The target is an ATP-dependent DNA ligase from Mycobacteriales.

Target sequence: MADHDVRFSASRVRVAGIDFEFDVAIDGRTLGTLYVSEGNLQWRPKHGQKRIPISWKEFAEWAES

Starting minibinder: DRPRATLDVDENGNFTLVIPRYSEEERIGFTMRNTGNGETHEFPNVTESEAFMIFAAAAFAMGGDDGARLFLRAAEKAEAQ

Predicted starting complex, target first:
């Protein structure tokens, strides 16, 4: 089959209130949705009704460990 | 080995993320939505490191440079695994 790249380009966005939402699947299994905003990071499990906040500080501690 | 994702950012803050596509061994897929303009992008089969690169690009697009650097750090950590 053809080998191809996925390309994503954009200009920097500077308007408050814009977020990115990522519906995530691993091995074909939906896990949930990651919500990324300038001020916070949140996770909503596939079967959960509420978003679980993830602090940027906690994430940094993990990433830098 | 598999080519790595690249994120190029020019001096004006415009960026291009390229994810090389090698199928079978990488199983993370997601749909990214930009809530500001309603655009969506599909990333159907990426490694953990590539997923973090995508998150970094999104954070950078929002002007969240600190968050973007943390996502890049996470991508490096995942690649070392």
């Amino acid at each position: 089959m053809a080998d191809h790249d996925v390309r994503f380009s954009a200009s920097r966005v500077r308007v408050a209130g814009i977020d990115f939402e990522f519906d995530v699947a691993i091995d074909g299994r939906t896990l949930g949705t990651l919500y990324v905003s300038e001020g916070n990071l949140q996770w909503r499990p596939k079967h959960g009704q509420k978003r679980i906040p993830i602090s940027w500080k906690e994430f940094a501690e993990w990433a830098e460990s | 080995d598999r080519p790595r994702a690249t994120l190029d950012v020019d001096e004006n803050g415009n960026f291009t993320l390229v994810i090389p596509r090698y199928s079978e061994e990488e199983r993370i897929g997601f749909t990214m939505r930009n809530t500001g303009n309603g655009e969506t992008h599909e990333f159907p089969n990426v490694t953990e490191s590539e997923a973090f690169m995508i998150f970094a690009a999104a954070a950078f697009a929002m002007g969240g440079d600190d968050g973007a650097r943390l996502f890049l750090r996470a991508a490096e950590k995942a690649e070392a695994q």

All structures and outcomes here come from computer prediction, and none is a laboratory measurement.

The first variant carries R21D, in a binder loop, and is predicted to bind about as tightly as the start. R21 makes a backbone hydrogen bond to target H4 and rests against H4 and V6. Aspartate stays against H4 but loses the rest. Since even a charge reversal is tolerated, this position probably contributes little. The start remains the current lead.

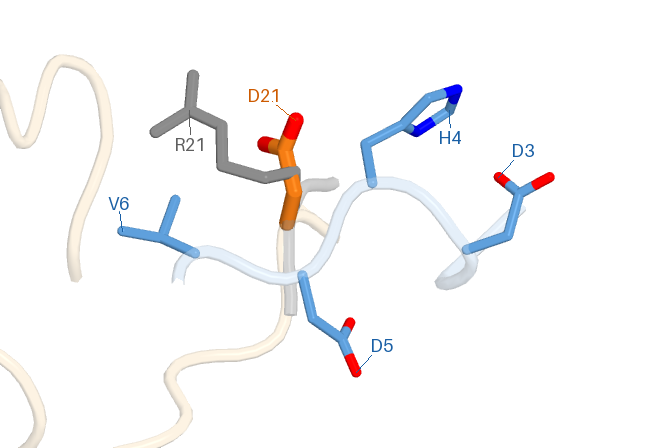
R21D beside target D3, H4, D5 and V6, with the old side chain gray, the new one orange and target residues blue. Throughout, dashed lines are the polar contacts of just the one model drawn; the description keeps to bonds found in a majority of the models.

With R21N, R33G and F52Y together, the modelled interaction gets weaker. The variant cannot be placed reliably on the target, so only the old contacts guide us. Binder R33, in strand 3, forms salt bridges with target E21 and D23, which glycine cannot do. F52Y adds a hydroxyl where helix 1 meets target F59 and W62. Either could matter, and neither is tested alone.

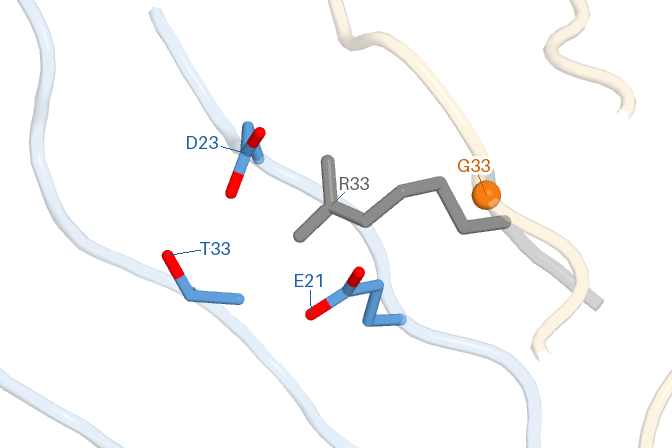
R33G with target E21, D23 and T33.

Combining R21T, N34F and K77W is disfavored by the calculation, and the binding geometry is again uncertain. In the current lead, N34 lies against target F20, while K77 in helix 2 hydrogen bonds to target S65 and the backbone of W62. Large aromatic rings may fit poorly in place of these polar side chains.

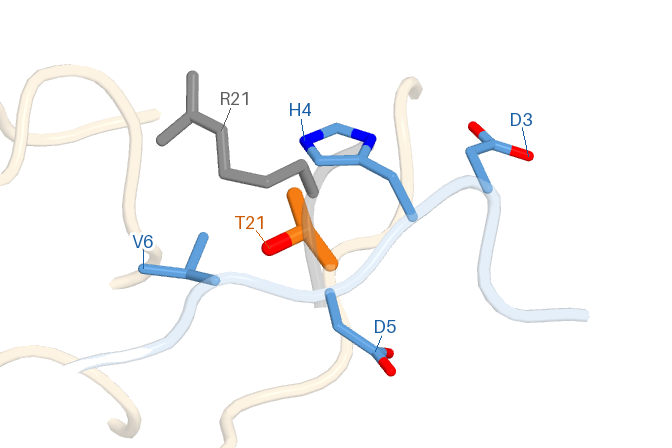
R21T near target D3, H4, D5 and V6.

The variant with F15P, H41M and M62W comes out behind in the prediction, with no dependable placement. Binder F15, in strand 2, pairs its backbone with target A10, and proline, lacking an amide hydrogen, tends to disrupt such pairing. Tryptophan might also crowd the site of M62 beside target F20 and V36, while H41M alters a contact with target F8.

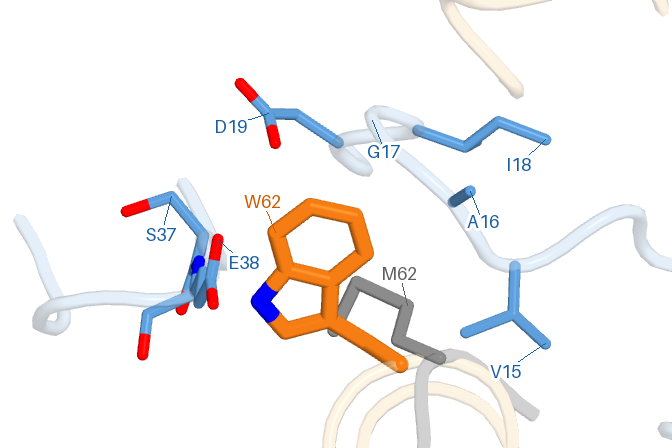
M62W among target residues including I18, D19, S37 and E38.

A binder carrying G13F, T35Y and F55K is predicted to bind more weakly. Its contacts are unresolved, but F55K is a plausible cause, putting a charge where helix 1 meets hydrophobic target F22 and L34. T35Y also replaces a small loop residue that hydrogen bonds to the backbone of target D19. Binder G13 only grazes the target.

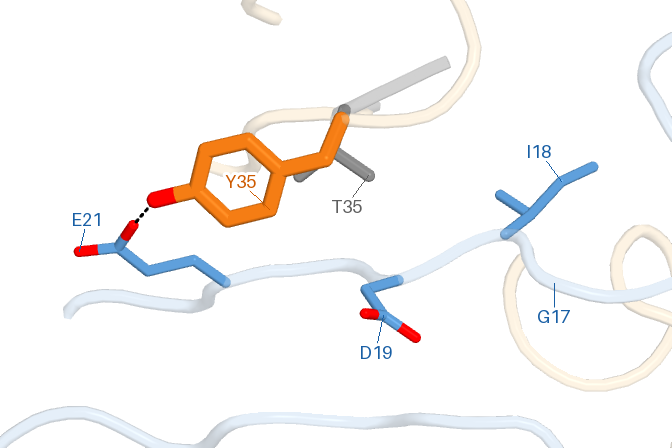
T35Y beside target G17, I18, D19 and E21.

The mutations F15L, I28P and K77E weaken the modelled interaction and leave no trustworthy arrangement of the complex. Binder I28 makes little contact itself, but its neighbors R27 and G29 bond to the backbones of target D27 and A25, so proline could distort the pairing. The other mutations remove a ring beside target F8 and reverse a charge beside target W62.

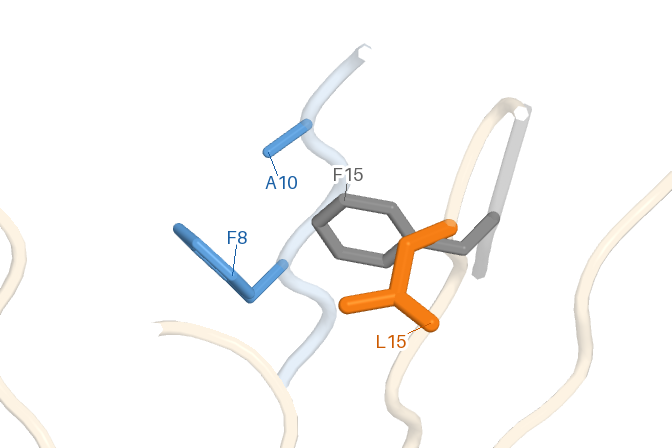
F15L with target F8 and A10.

R21K alone leaves the prediction essentially unchanged. Lysine keeps the positive charge and both kinds of contact with target H4, losing only the contact with V6. As with aspartate, the loop seems indifferent to the swap, which is not carried forward.

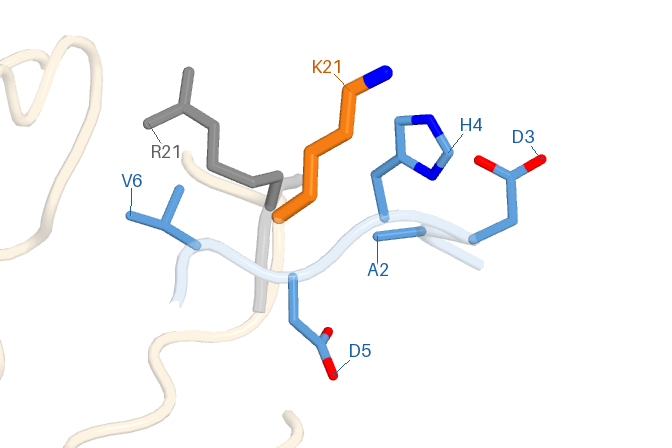
R21K alongside target residues A2 through V6.

The pair L70S and K77G, both in helix 2, is disfavored. Binder L70 covers target W56, F59 and A60, and K77 lies along target W62. Serine and glycine offer much less surface to this aromatic patch, which may loosen the helix, although the complex is too uncertain to show it.

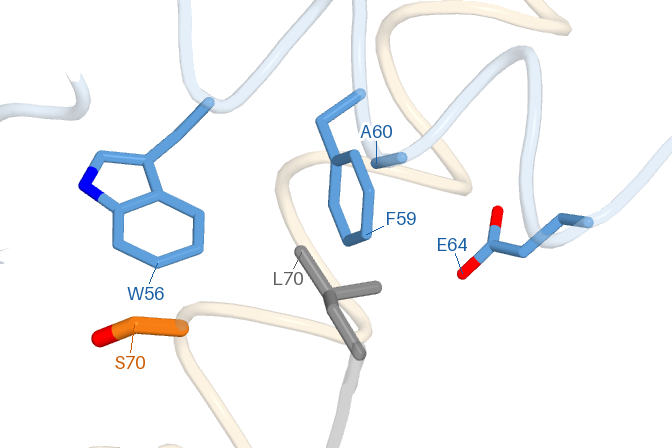
L70S, overlaid on the earlier design's pose, with target W56, F59, A60 and E64.

With R21P and E42R, the variant comes out level with the current lead. P21 lacks the backbone bond to target H4 but touches H4 and D5. Binder position 42, in strand 4, hardly reaches target V6 with either charge. New contacts elsewhere, with target S9 and I26, bring no net gain, and the start is retained.

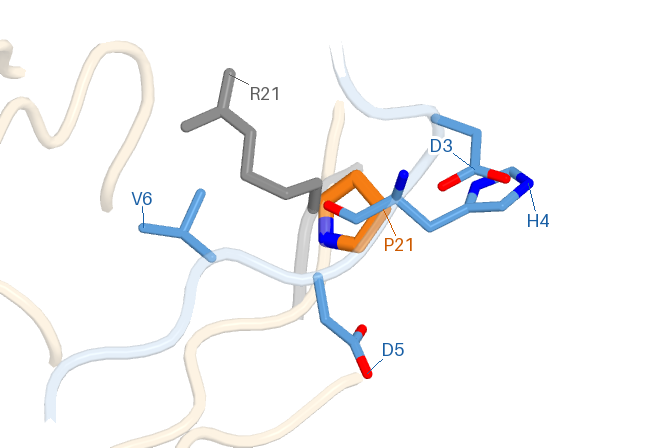
R21P next to target D3, H4, D5 and V6.

The variant with F15V and A61V is predicted to bind more tightly. V15 keeps the backbone bond to target A10 but gives up the ring's contacts with F8 and A10. From helix 1, V61 now reaches those same residues, while keeping its contact with target F20 and its backbone bond to V13. One side chain shrinks as the other grows, which suggests a better sharing of the space. Both mutations enter the current lead.

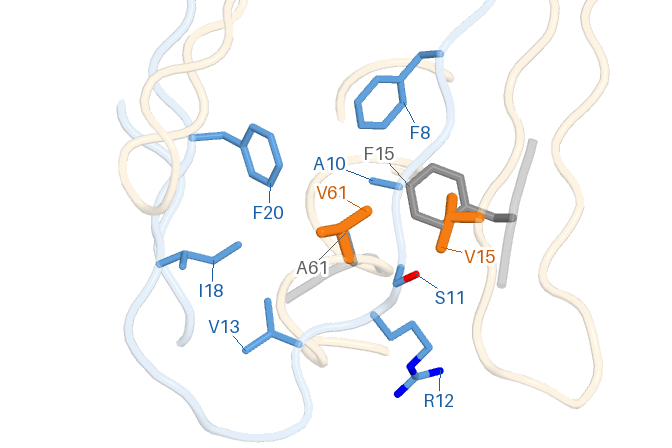
A61V and F15V with target residues including F8, A10, V13 and F20.

Adding G64L makes the modelled interaction stronger. This glycine, in the loop between the binder's helices, has no steady partner, whereas leucine leans on target E38. Even glutamate has a short hydrocarbon stem that can suit a nonpolar neighbor, so the added contact is a likely explanation. G64L is carried forward.

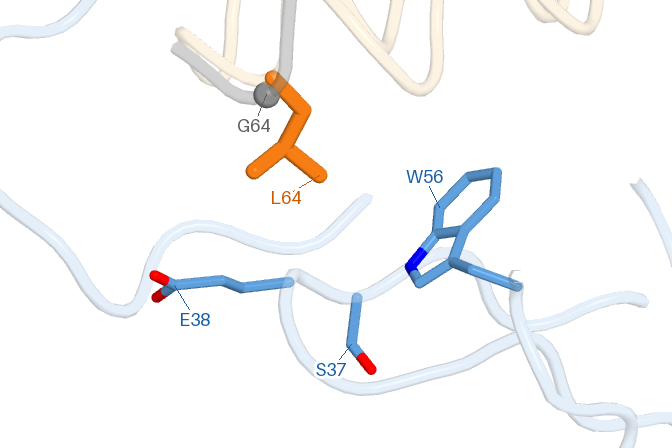
G64L near target S37, E38 and W56.

Together, V18D, I28L and F71W come out behind the current lead. Binder V18 lies across target D5 and R7, but aspartate makes little contact, perhaps because D5 repels it. L28 still meets target I26. W71 adds target V36 to its partners, yet binder F52 loses target F59, and K77 loses its packing against W62 and its hydrogen bond to S65. A larger ring may gain contact at its neighbors' expense.

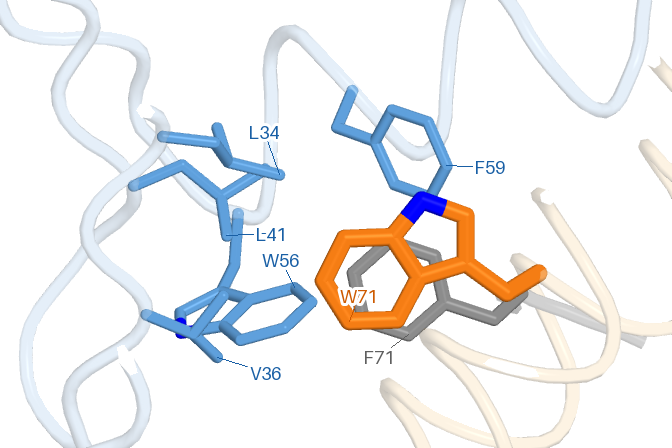
F71W among target L34, V36, L41, W56 and F59.

H41V with L70F makes no clear difference to predicted binding. In strand 4, the shorter valine largely withdraws from target F8, and binder F43 loses that contact too. F70 keeps target F59 and A60 and adds E64. The effects may cancel, or both may be small. Neither mutation is kept.

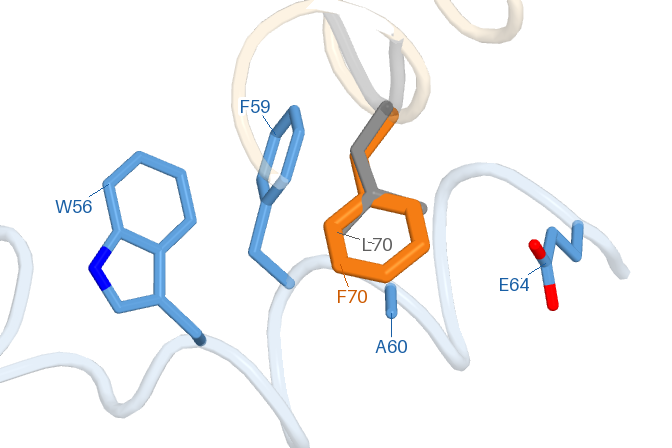
L70F with target W56, F59, A60 and E64.

The combination R27K, M32I and R33K is predicted to bind far more weakly. Both lysines keep their backbone bonds, but the salt bridges disappear, from binder position 27 to target D27 and from position 33 to target E21 and D23. Arginine's longer reach and forked tip probably suit these acids better. Meanwhile, I32 retains target F20 and F22 but no longer reaches F8. Mutations that look conservative can together cost a great deal.

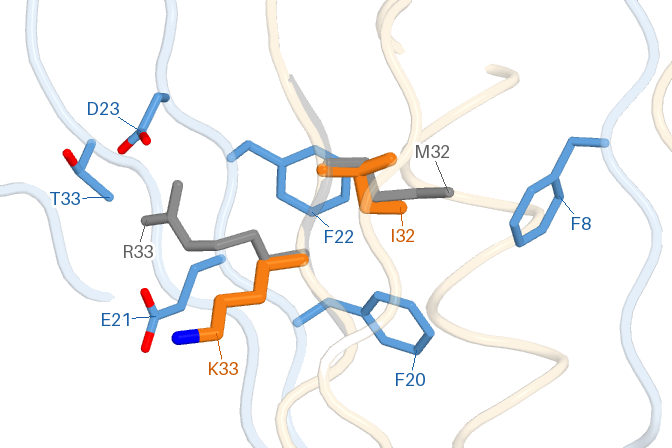
R33K and M32I with target residues including F8, F20, E21, F22 and D23.

A58M, D65E and L70K are, as a set, strongly disfavored by the calculation. Binder D65 forms a salt bridge with target R12 that glutamate fails to keep, despite its equal charge. K70 brings a charge against nonpolar target F59 and A60. In helix 1, M58 gains target F8 while binder L17 loses it, which hints at crowding.

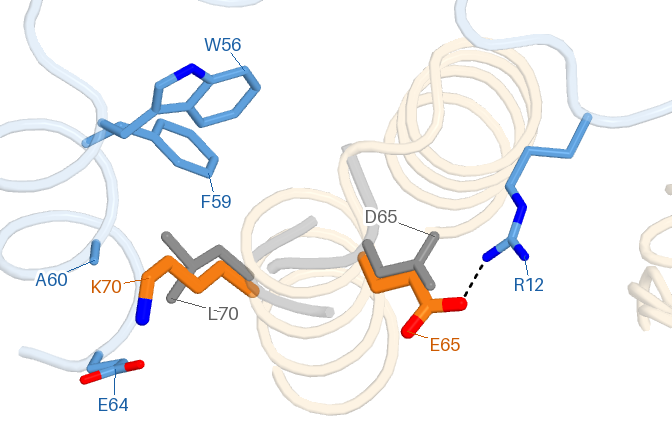
L70K and D65E with target R12, W56, F59, A60 and E64.

With V18T, M32I and G67P, the modelled interaction gets much weaker. T18 keeps target D5 and R7, and P67 settles against target W56, but I32 again loses F8. Both variants containing M32I fall far behind, suggesting that flexible methionine fits this aromatic cluster better than branched isoleucine, though neither isolates the mutation.

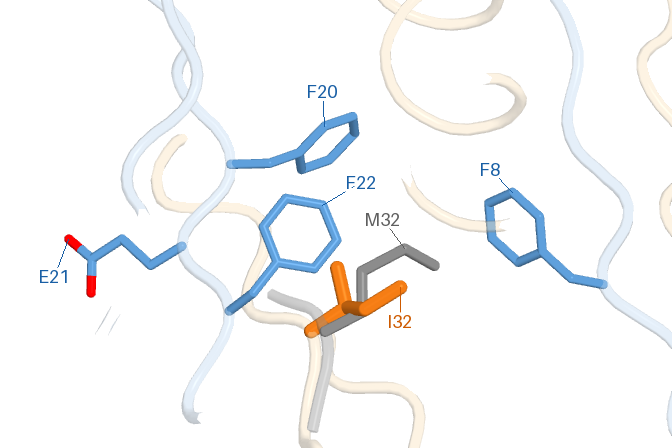
M32I beside target F8, F20, E21 and F22.

V15F and L17I, both in strand 2, come out behind in the prediction. Their own contacts with target A10 and F8 are unchanged and do not explain the result. The restored phenylalanine does not regain its earlier packing, possibly because V61 now fills that space. Elsewhere, a hydrogen bond to target S9 returns, but the salt bridge to target D27 and binder I28's contact with I26 are lost.

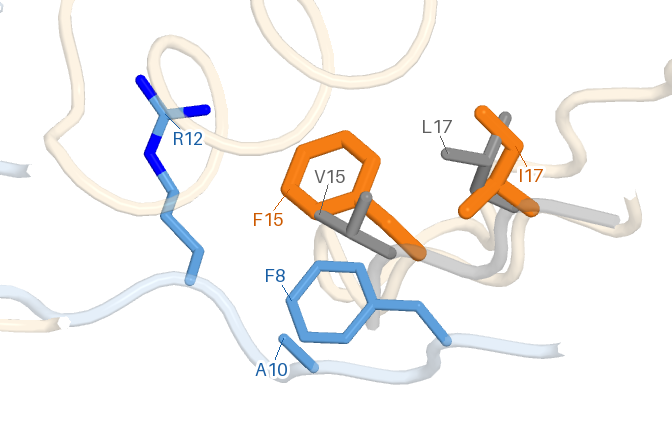
V15F and L17I with target F8, A10 and R12.

The variant carrying I28F, F30I and L64N is favored by the calculation and becomes the current lead. The strand 3 residues trade shapes but keep their partners, F28 against target I26 and I30 against target F22 and V24. N64 exchanges leucine's contact with target E38 for a hydrogen bond to the backbone of S37, so this position need not be hydrophobic. Binder Y22 also gains target V6. The gain cannot be assigned to any one mutation.

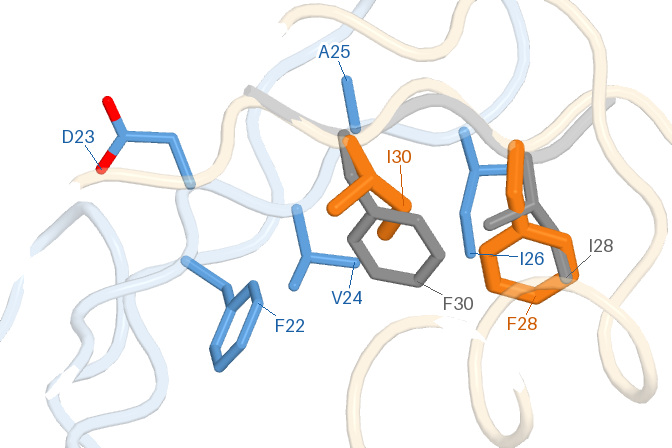
F30I and I28F along target residues F22 through I26.

The best design overall thus carries F15V, I28F, F30I, A61V and G64N, and is predicted to bind far more tightly than the start, with a confidently modelled interface.

Final sequence: DRPRATLDVDENGNVTLVIPRYSEEERFGITMRNTGNGETHEFPNVTESEAFMIFAAAAFVMGNDDGARLFLRAAEKAEAQ

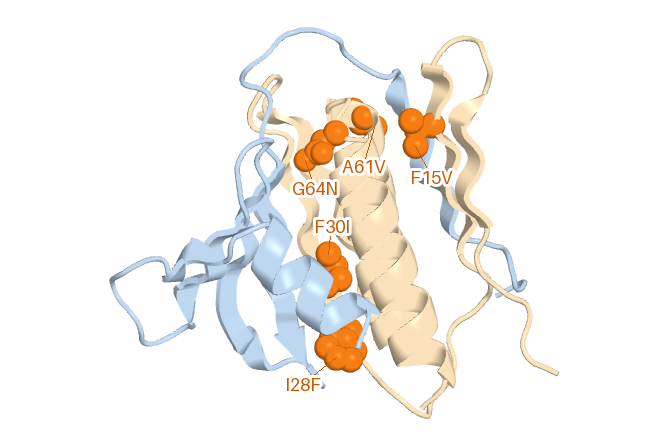
The whole final complex, with the target pale blue, the binder pale orange and side chains that differ from the start as orange spheres.

For this target, the predictions favor a binder that pairs backbones along two stretches, strand 2 with target V6 to R12, and strand 3 and its flanking loops with target D19 to D27. Between them, target F8, F20 and F22 call for well-fitted hydrophobic side chains: binder L17, I30, M32, F55, a small A58, and V61 paired with V15. Binder F52, L70, F71 and K77 cover a second aromatic patch at target W56, F59 and W62.

Around these patches, the favored designs keep arginine at binder positions 27 and 33 and aspartate at 65. Position 64 does well with a side chain that reaches target S37 or E38, while position 21 tolerates varied chemistry.

The warnings come from combined mutations and are therefore tentative. The predictions argue against proline in the binder's paired strands, charges at 55 or 70, isoleucine at 32, trimming L70 and K77, and tryptophan at the already well-packed positions 62 and 71.